# Shaping a minibinder for a DUF1795 domain-containing protein

## The target surface

The binder covers a helix and its flanking loops on a DUF1795 domain-containing protein from *Mucilaginibacter*. This surface runs from a polar cluster of asparagine, arginine and glutamine to a largely hydrophobic stretch. Every structure and outcome here is computed, with no laboratory measurement behind it.

Target sequence, possibly a single domain: MQEKFDVALPDGCLLPQNDRQLLAVIQTVFMPGSQPYTLLINALTEENKDKFGSSEFEGLQFEIKRFDPQVLTGRLRITYQLRLTFSCSAIVNNLNNQHAYWDFTINAFTNTAHFTGEAYGDLRSTADEF

Starting minibinder, 68 residues: SIDEEAARRLAQIRKMIAMLRSMGGNPTGQRPMKQWIIVALEDLLAMDISEENRQEARELLAEARAVN

Co-folded model of the target and the binder:
Amino acid sequence: MQEKFDVALPDGCLLPQNDRQLLAVIQTVFMPGSQPYTLLINALTEENKDKFGSSEFEGLQFEIKRFDPQVLTGRLRITYQLRLTFSCSAIVNNLNNQHAYWDFTINAFTNTAHFTGEAYGDLRSTADEF
Amino acid sequence: SIDEEAARRLAQIRKMIAMLRSMGGNPTGQRPMKQWIIVALEDLLAMDISEENRQEARELLAEARAVN
Repeated sequence: MQEKFDVALPDGCLLPQNDRQLLAVIQTVFMPGSQPYTLLINALTEENKDKFGSSEFEGLQFEIKRFDPQVLTGRLRITYQLRLTFSCSAIVNNLNNQHAYWDFTINAFTNTAHFTGEAYGDLRSTADEF
Repeated sequence: SIDEEAARRLAQIRKMIAMLRSMGGNPTGQRPMKQWIIVALEDLLAMDISEENRQEARELLAEARAVN
């Protein structure tokens, strides 16, 4: 399994030219309450679906792991706190220091970014990996 | 040229400052947008650009830092 989504970048704004600018772009795009933030939270929920309970995410932080400004591709690390709430029992499990890696590509023609999470879950056949 | 590129970036940054001001009362969104503008201006000031473009970048940098 692998989560994917697309976001629109703010219209009329600079494309990032280095890691510092990219980090600021990412933080702006994924501000809480935005549509891109909702897409990211939904994707992280799916990546954690094998954990028992309903997921809540807090303290999302971003780190640029790789950025090639000539092709506008890279990889980011997201860290977060995960709160798992079990219905009917009011049991809460808090998981700190959670992380995920996401690859991205910015399309300058459409002013959009495509995000791809890491593959997760059980691979049914190891023969497909050869 | 380097100065034509700097002028294009400065025009976009003026638009971004207007967007930043429109976000008043939303500090969660305002802070990363402010940082984006500041980083972009600092990068321009590190380039070998004309004194005219350099002065505009300094003025915009002061303007961006003053937004709350």

The binder's helix 1 lies against the loop carrying target Cys13 and Leu14, while helix 2 follows the target's helix from Arg20 to Thr28. All mutations are in the binder. Each mutant is made from and compared with the baseline, the best design so far, which changes only where stated.

## Helix 2 and its neighbours

Q: Should I worry that D43N might wreck binding?

A: Yes, binding is predicted to worsen greatly. Binder Asp43 forms a salt bridge with target Arg20 and hydrogen bonds with target Asn18 and Gln21. The mutant cannot be placed reliably on the target. Asparagine is similar in size but neutral, which suggests that the charge matters.

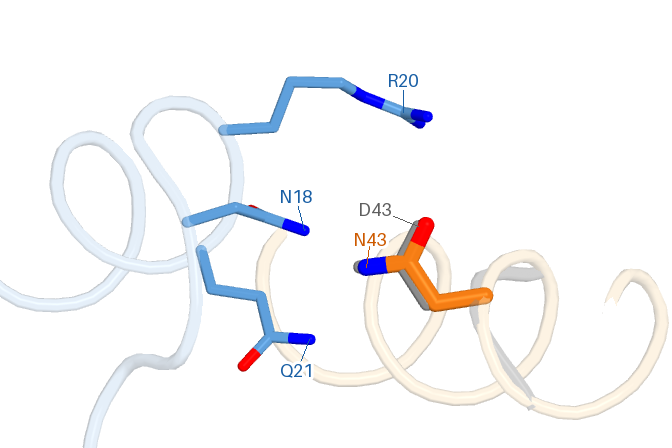
D43N, overlaid on the baseline pose, with the old side chain gray, the new one orange and target Asn18, Arg20 and Gln21 blue. Throughout, dashed lines are the polar contacts of just the one model drawn; a bond that most other predictions lack is treated as absent in the text.

Q: How do R9T, Q35M and W36F together affect recognition of the target?

A: Predicted recognition suffers badly. In the baseline, binder Arg9 hydrogen-bonds to target Gln17, Gln35 grazes target Ala24, and Trp36 covers target Pro10, Cys13, Ala24, Val25 and Thr28. Threonine probably lacks arginine's reach, but no dependable complex emerges and no single mutation can be blamed.

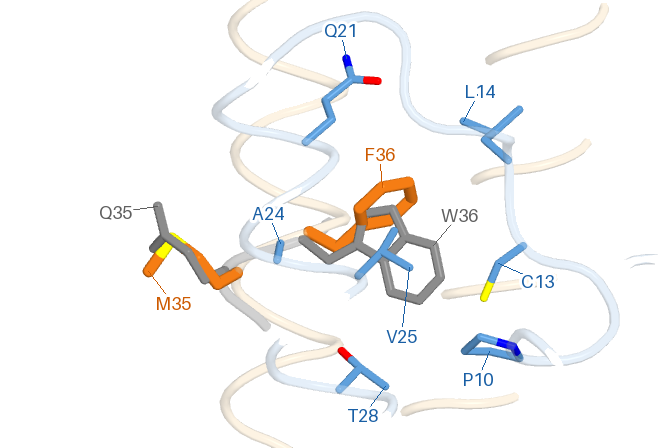
W36F and Q35M, with target residues including Cys13, Ala24 and Thr28.

Q: Imagine the baseline with T28E, G29A and M33F. How would its affinity compare?

A: Predicted affinity is higher, and this becomes the baseline. Binder Ala29 rests against target Met31, which glycine hardly reaches. Phe33 keeps methionine's contacts with target Thr28 and adds target Cys13. Binder residue 28 trades packing on target Pro32 for a glancing contact with Met31, while binder Gln12 gains contacts with target Gly12 and Cys13. Added hydrophobic packing may explain the group's gain.

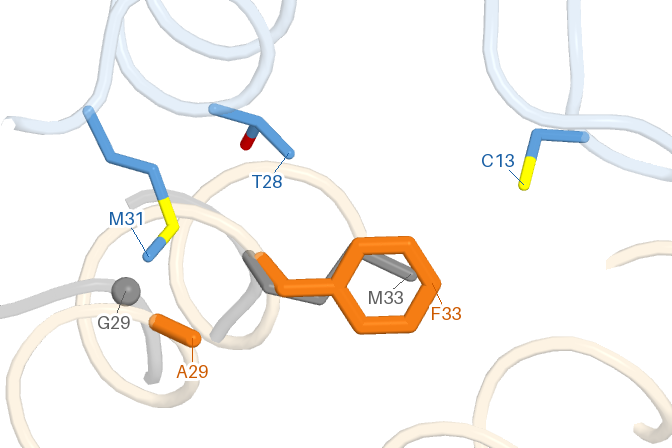
M33F and G29A beside target Cys13, Thr28 and Met31.

Q: I need a binder at least as good as the baseline. Does P32L with W36I clear that bar?

A: Yes, it is predicted to surpass the baseline, and replaces it. Binder Leu32 keeps proline's contacts and also reaches target Met31. Ile36 holds tryptophan's patch except for target Pro10. Binder Arg9 gains hydrogen bonds to target Gln21 and the Leu15 backbone, although binder Gln12, Met19 and Phe33 leave target Cys13. The aliphatic pair may fit the target's helix better.

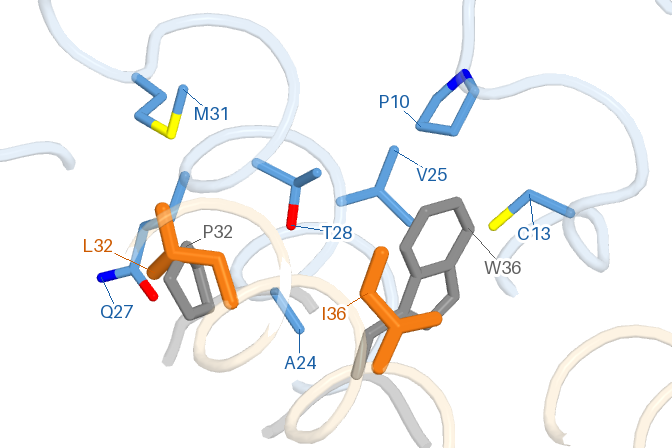
W36I and P32L, with target residues including Pro10, Ala24, Thr28 and Met31.

Q: Is F33V a threat to binding?

A: Yes, predicted binding drops sharply. Binder Phe33 now packs against target Pro10, whereas valine only brushes target Thr28. A short, branched side chain seems unable to span the gap to the loop.

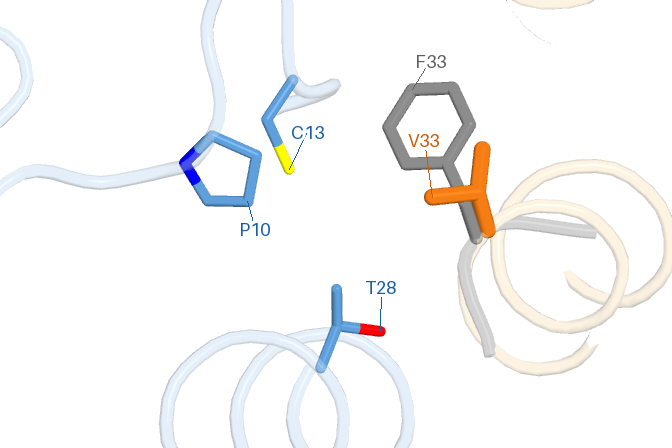
F33V beside target Pro10, Cys13 and Thr28.

Q: What do E28Y, F33I and A40I do to recognition?

A: Modelled recognition suffers greatly. Binder Tyr28 still meets target Met31, and Ile40 packs against target Leu14 and Gln21, but Ile33 finds no stable partner. Binder Met16 and Leu32 also lose contacts. Given F33V, losing the aromatic ring is a plausible cause, though it is not isolated here.

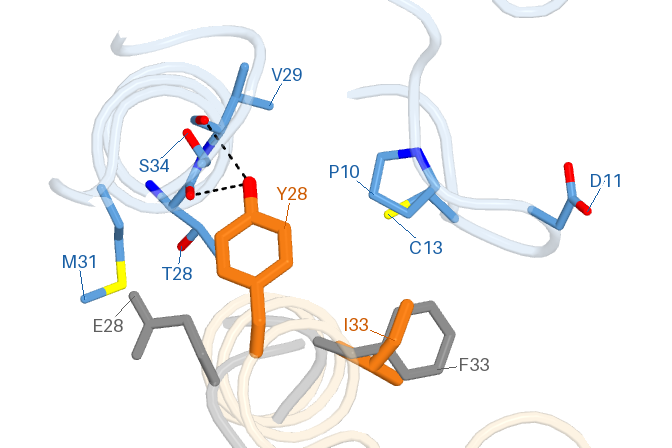
E28Y and F33I, with the baseline overlaid on the new pose, near target Pro10, Cys13, Thr28 and Met31.

Q: Suppose the only difference is L32M. How does affinity compare?

A: Computed affinity is lower. Binder Met32 retains the contacts with target Gln27 and Thr28 but loses target Met31. Leucine's branched tip may fill this corner better than a flexible, unbranched chain.

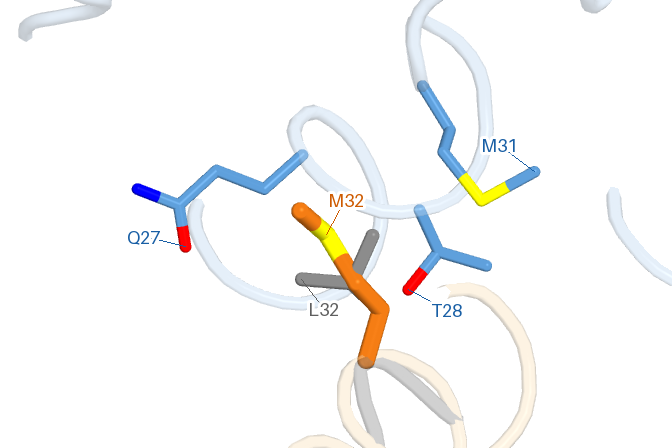
L32M beside target Gln27, Thr28 and Met31.

Q: Does D43E at least match the baseline?

A: No, it is predicted to fall far short, with no trustworthy bound arrangement. Glutamate keeps the charge but adds a methylene group. Together with D43N, this suggests that target Asn18, Arg20 and Gln21 need a carboxylate at aspartate's exact reach.

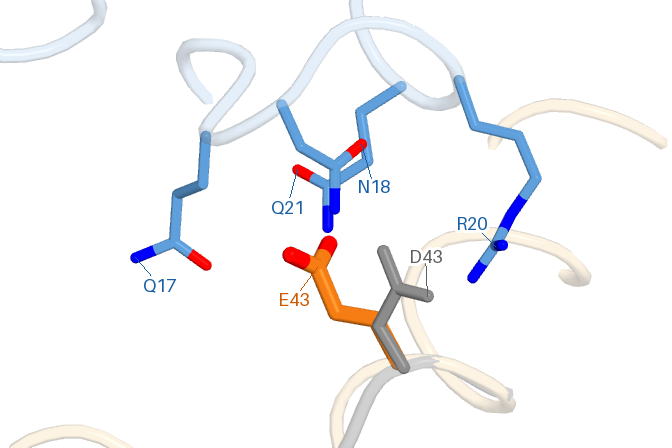
D43E, overlaid on the baseline pose, with target Gln17, Asn18, Arg20 and Gln21.

## Helix 1 and the target's loop

Q: Should I be concerned about combining Q12W and M16V?

A: Yes, binding is expected to be much weaker. Binder Gln12 hydrogen-bonds to the backbone of target Gly12, and Met16 lies against target Cys13 and Leu14. The mutant's placement is uncertain, but tryptophan might crowd the loop while valine might leave a gap.

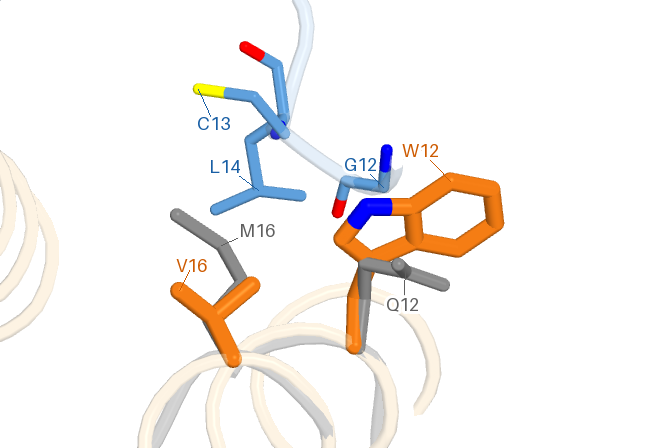
Q12W and M16V, overlaid on the baseline pose, with target Gly12, Cys13 and Leu14.

Q: Can you help me understand the effect of M16W on recognition?

A: Predicted recognition deteriorates severely, and no convincing complex forms in the model. Binder Met16 can bend around target Cys13 and Leu14, where a rigid indole ring is probably too bulky.

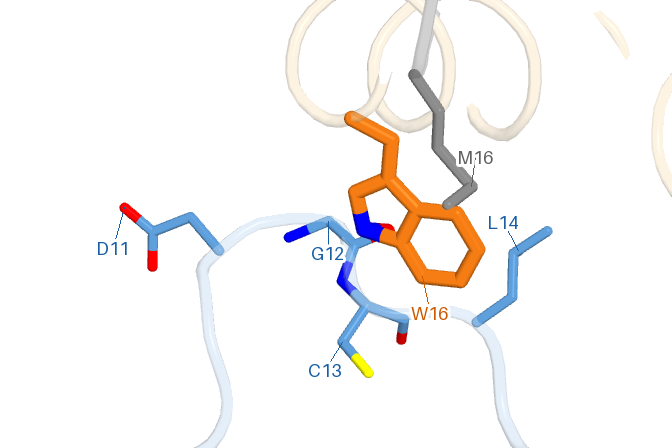
M16W beside target Asp11, Gly12, Cys13 and Leu14.

## Along both binder helices

Q: Picture the baseline with just Q35L. Where does its affinity stand?

A: Predicted affinity is lower. Binder Leu35 packs against target Ala24, which glutamine only skims. The contacts do not explain the loss.

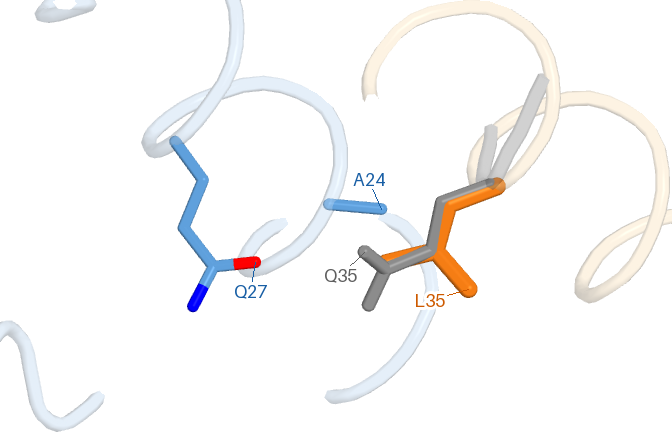
Q35L beside target Ala24 and Gln27.

Q: Is a mutant with R9K, I36W and V39I at least as good as the baseline?

A: No, its predicted binding is far poorer. Binder Lys9 keeps the hydrogen bond to target Gln17 but loses those to Leu15 and Gln21. Trp36 regains target Pro10 as binder Phe33 shifts from it to target Cys13, and Ile39 keeps valine's partners. Binder Leu32 loses its backbone hydrogen bond to target Thr28. Extra bulk may unseat helix 2, though the individual effects cannot be separated.

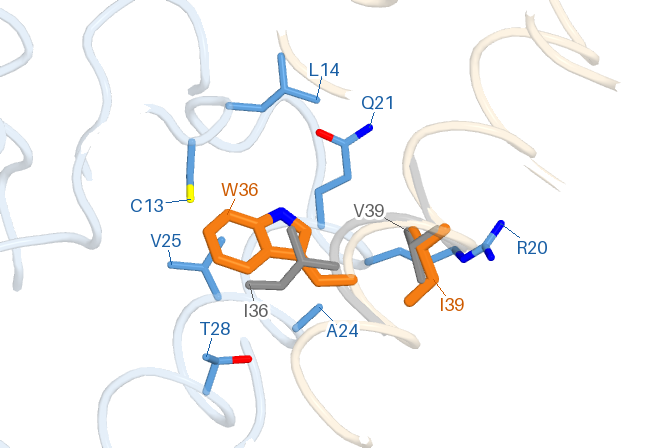
I36W and V39I, with target residues including Cys13, Arg20, Gln21 and Thr28.

Q: Need I worry about A7S?

A: No, predicted binding is about the same, and the baseline keeps alanine. Neither side chain makes lasting contact with the target. Binder Phe33 loses touch with target Pro10, apparently at little cost.

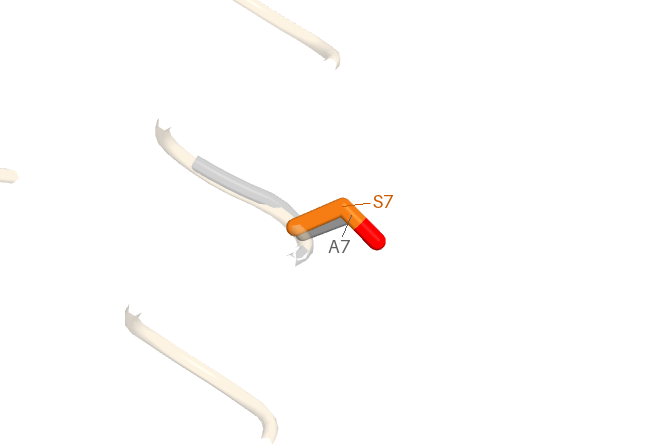
A7S, with no target residue close enough to draw.

Q: How does recognition respond to A29K, I36M and D43R?

A: It suffers heavily in the prediction, leaving the binder's position unresolved. Binder Arg43 would put a positive charge beside target Arg20, so repulsion is a likely contributor. Disturbed packing at binder positions 29 and 36 could also matter.

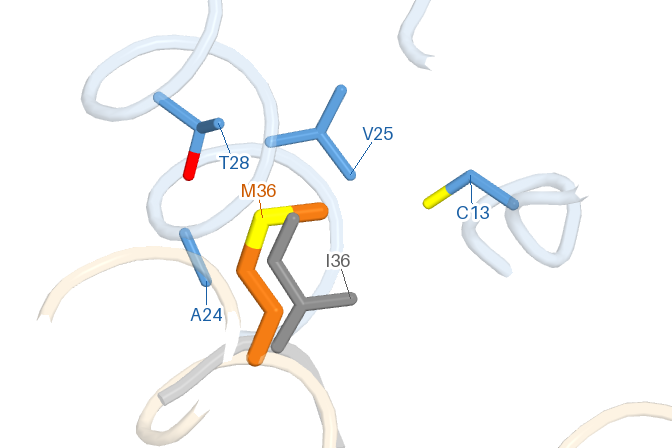
I36M, overlaid on the baseline pose, with target Cys13, Ala24, Val25 and Thr28.

Q: Imagine E5M, R9K and D43L together. How would affinity compare?

A: Expected affinity is far lower, with no reliable pose to inspect. Leucine cannot make the polar bonds of binder Asp43, and lysine offers fewer hydrogen-bonding options than Arg9. Binder Glu5 scarcely meets target Gln17. The earlier single mutations make position 43 the leading suspect.

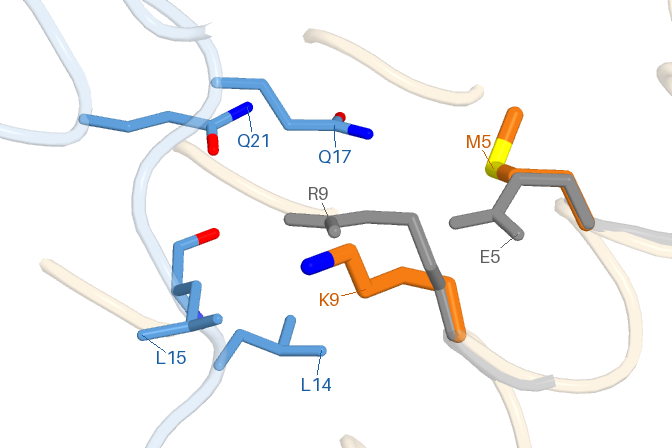
R9K and E5M, overlaid on the baseline pose, with target Leu14, Leu15, Gln17 and Gln21.

## Around target Gln21

Q: Does V39Q with A40L meet the standard of the baseline?

A: No, it is predicted to miss by a wide margin, and its docking is uncertain. Binder Val39 rests on target Arg20 and Gln21, while Ala40 lightly touches target Leu14 and Gln21. Glutamine may sacrifice compact nonpolar packing, leucine may fit poorly, or both.

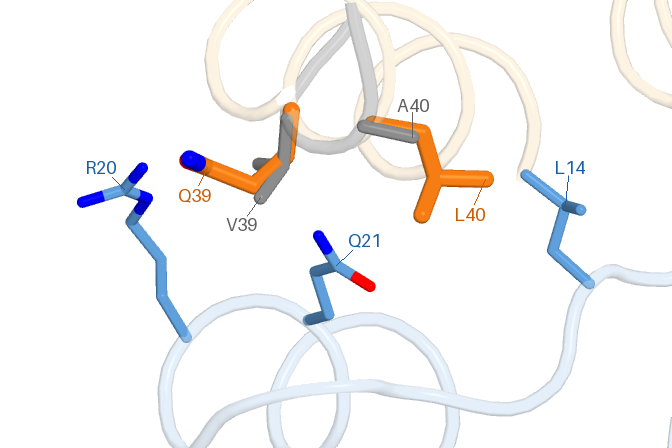
V39Q and A40L, overlaid on the baseline pose, with target Leu14, Arg20 and Gln21.

Q: Should I worry about A40I on its own?

A: No, it is predicted to enhance binding and becomes the baseline. Binder Ile40 settles against target Leu14 and Gln21, apparently filling space that alanine leaves open. The gain comes despite binder Arg9 losing its hydrogen bonds to target Leu15 and Gln21. The earlier loss with A40I therefore probably arises from its companions, E28Y and F33I.

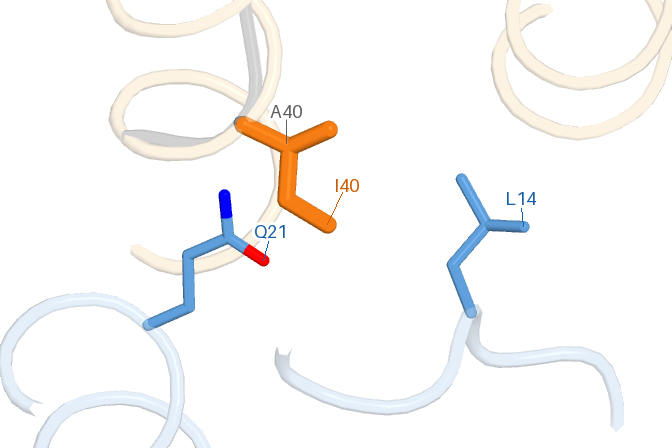
A40I beside target Leu14 and Gln21.

## The whole interface

The best design carries T28E, G29A, P32L, M33F, W36I and A40I. It is predicted to bind far better than the starting design, with a confidently modelled interface.

Final sequence: SIDEEAARRLAQIRKMIAMLRSMGGNPEAQRLFKQIIIVILEDLLAMDISEENRQEARELLAEARAVN

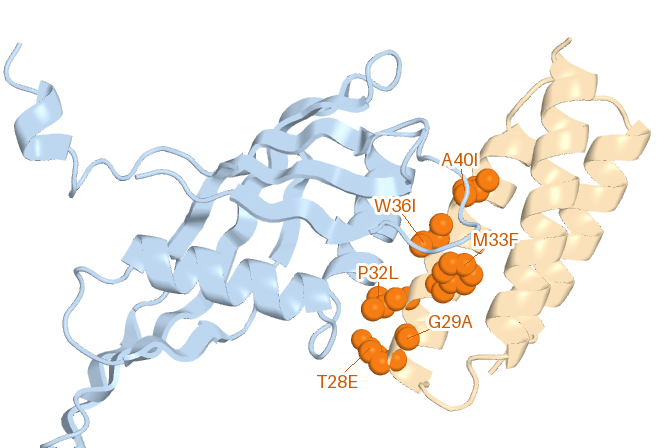
The final complex, with the target pale blue, the binder pale orange and side chains that differ from the start as orange spheres.

At the polar end, the predictions favor binder Asp43 against target Asn18, Arg20 and Gln21, with binder Glu42 also pairing with that arginine. Nearby, they favor branched hydrophobic side chains: the retained Val39 and the individually beneficial Ile40.

Further along helix 2, they favor Ile36 over target Cys13, Ala24, Val25 and Thr28, an aromatic Phe33 reaching the target's loop, and Glu28, Ala29 and Leu32 around target Met31. These arrive in groups, and only Leu32 and Phe33 have support from single mutations. On helix 1, the favored design surrounds target Leu14 with hydrogen-bonding Arg9 and Gln12 and hydrophobic Ile13 and Met16.

The predictions argue against changing the charge or length of binder Asp43, shrinking Phe33 to a branched aliphatic residue, or placing tryptophan at 16, methionine at 32 or leucine at 35. They favor added hydrophobic bulk only at particular sites, most clearly position 40.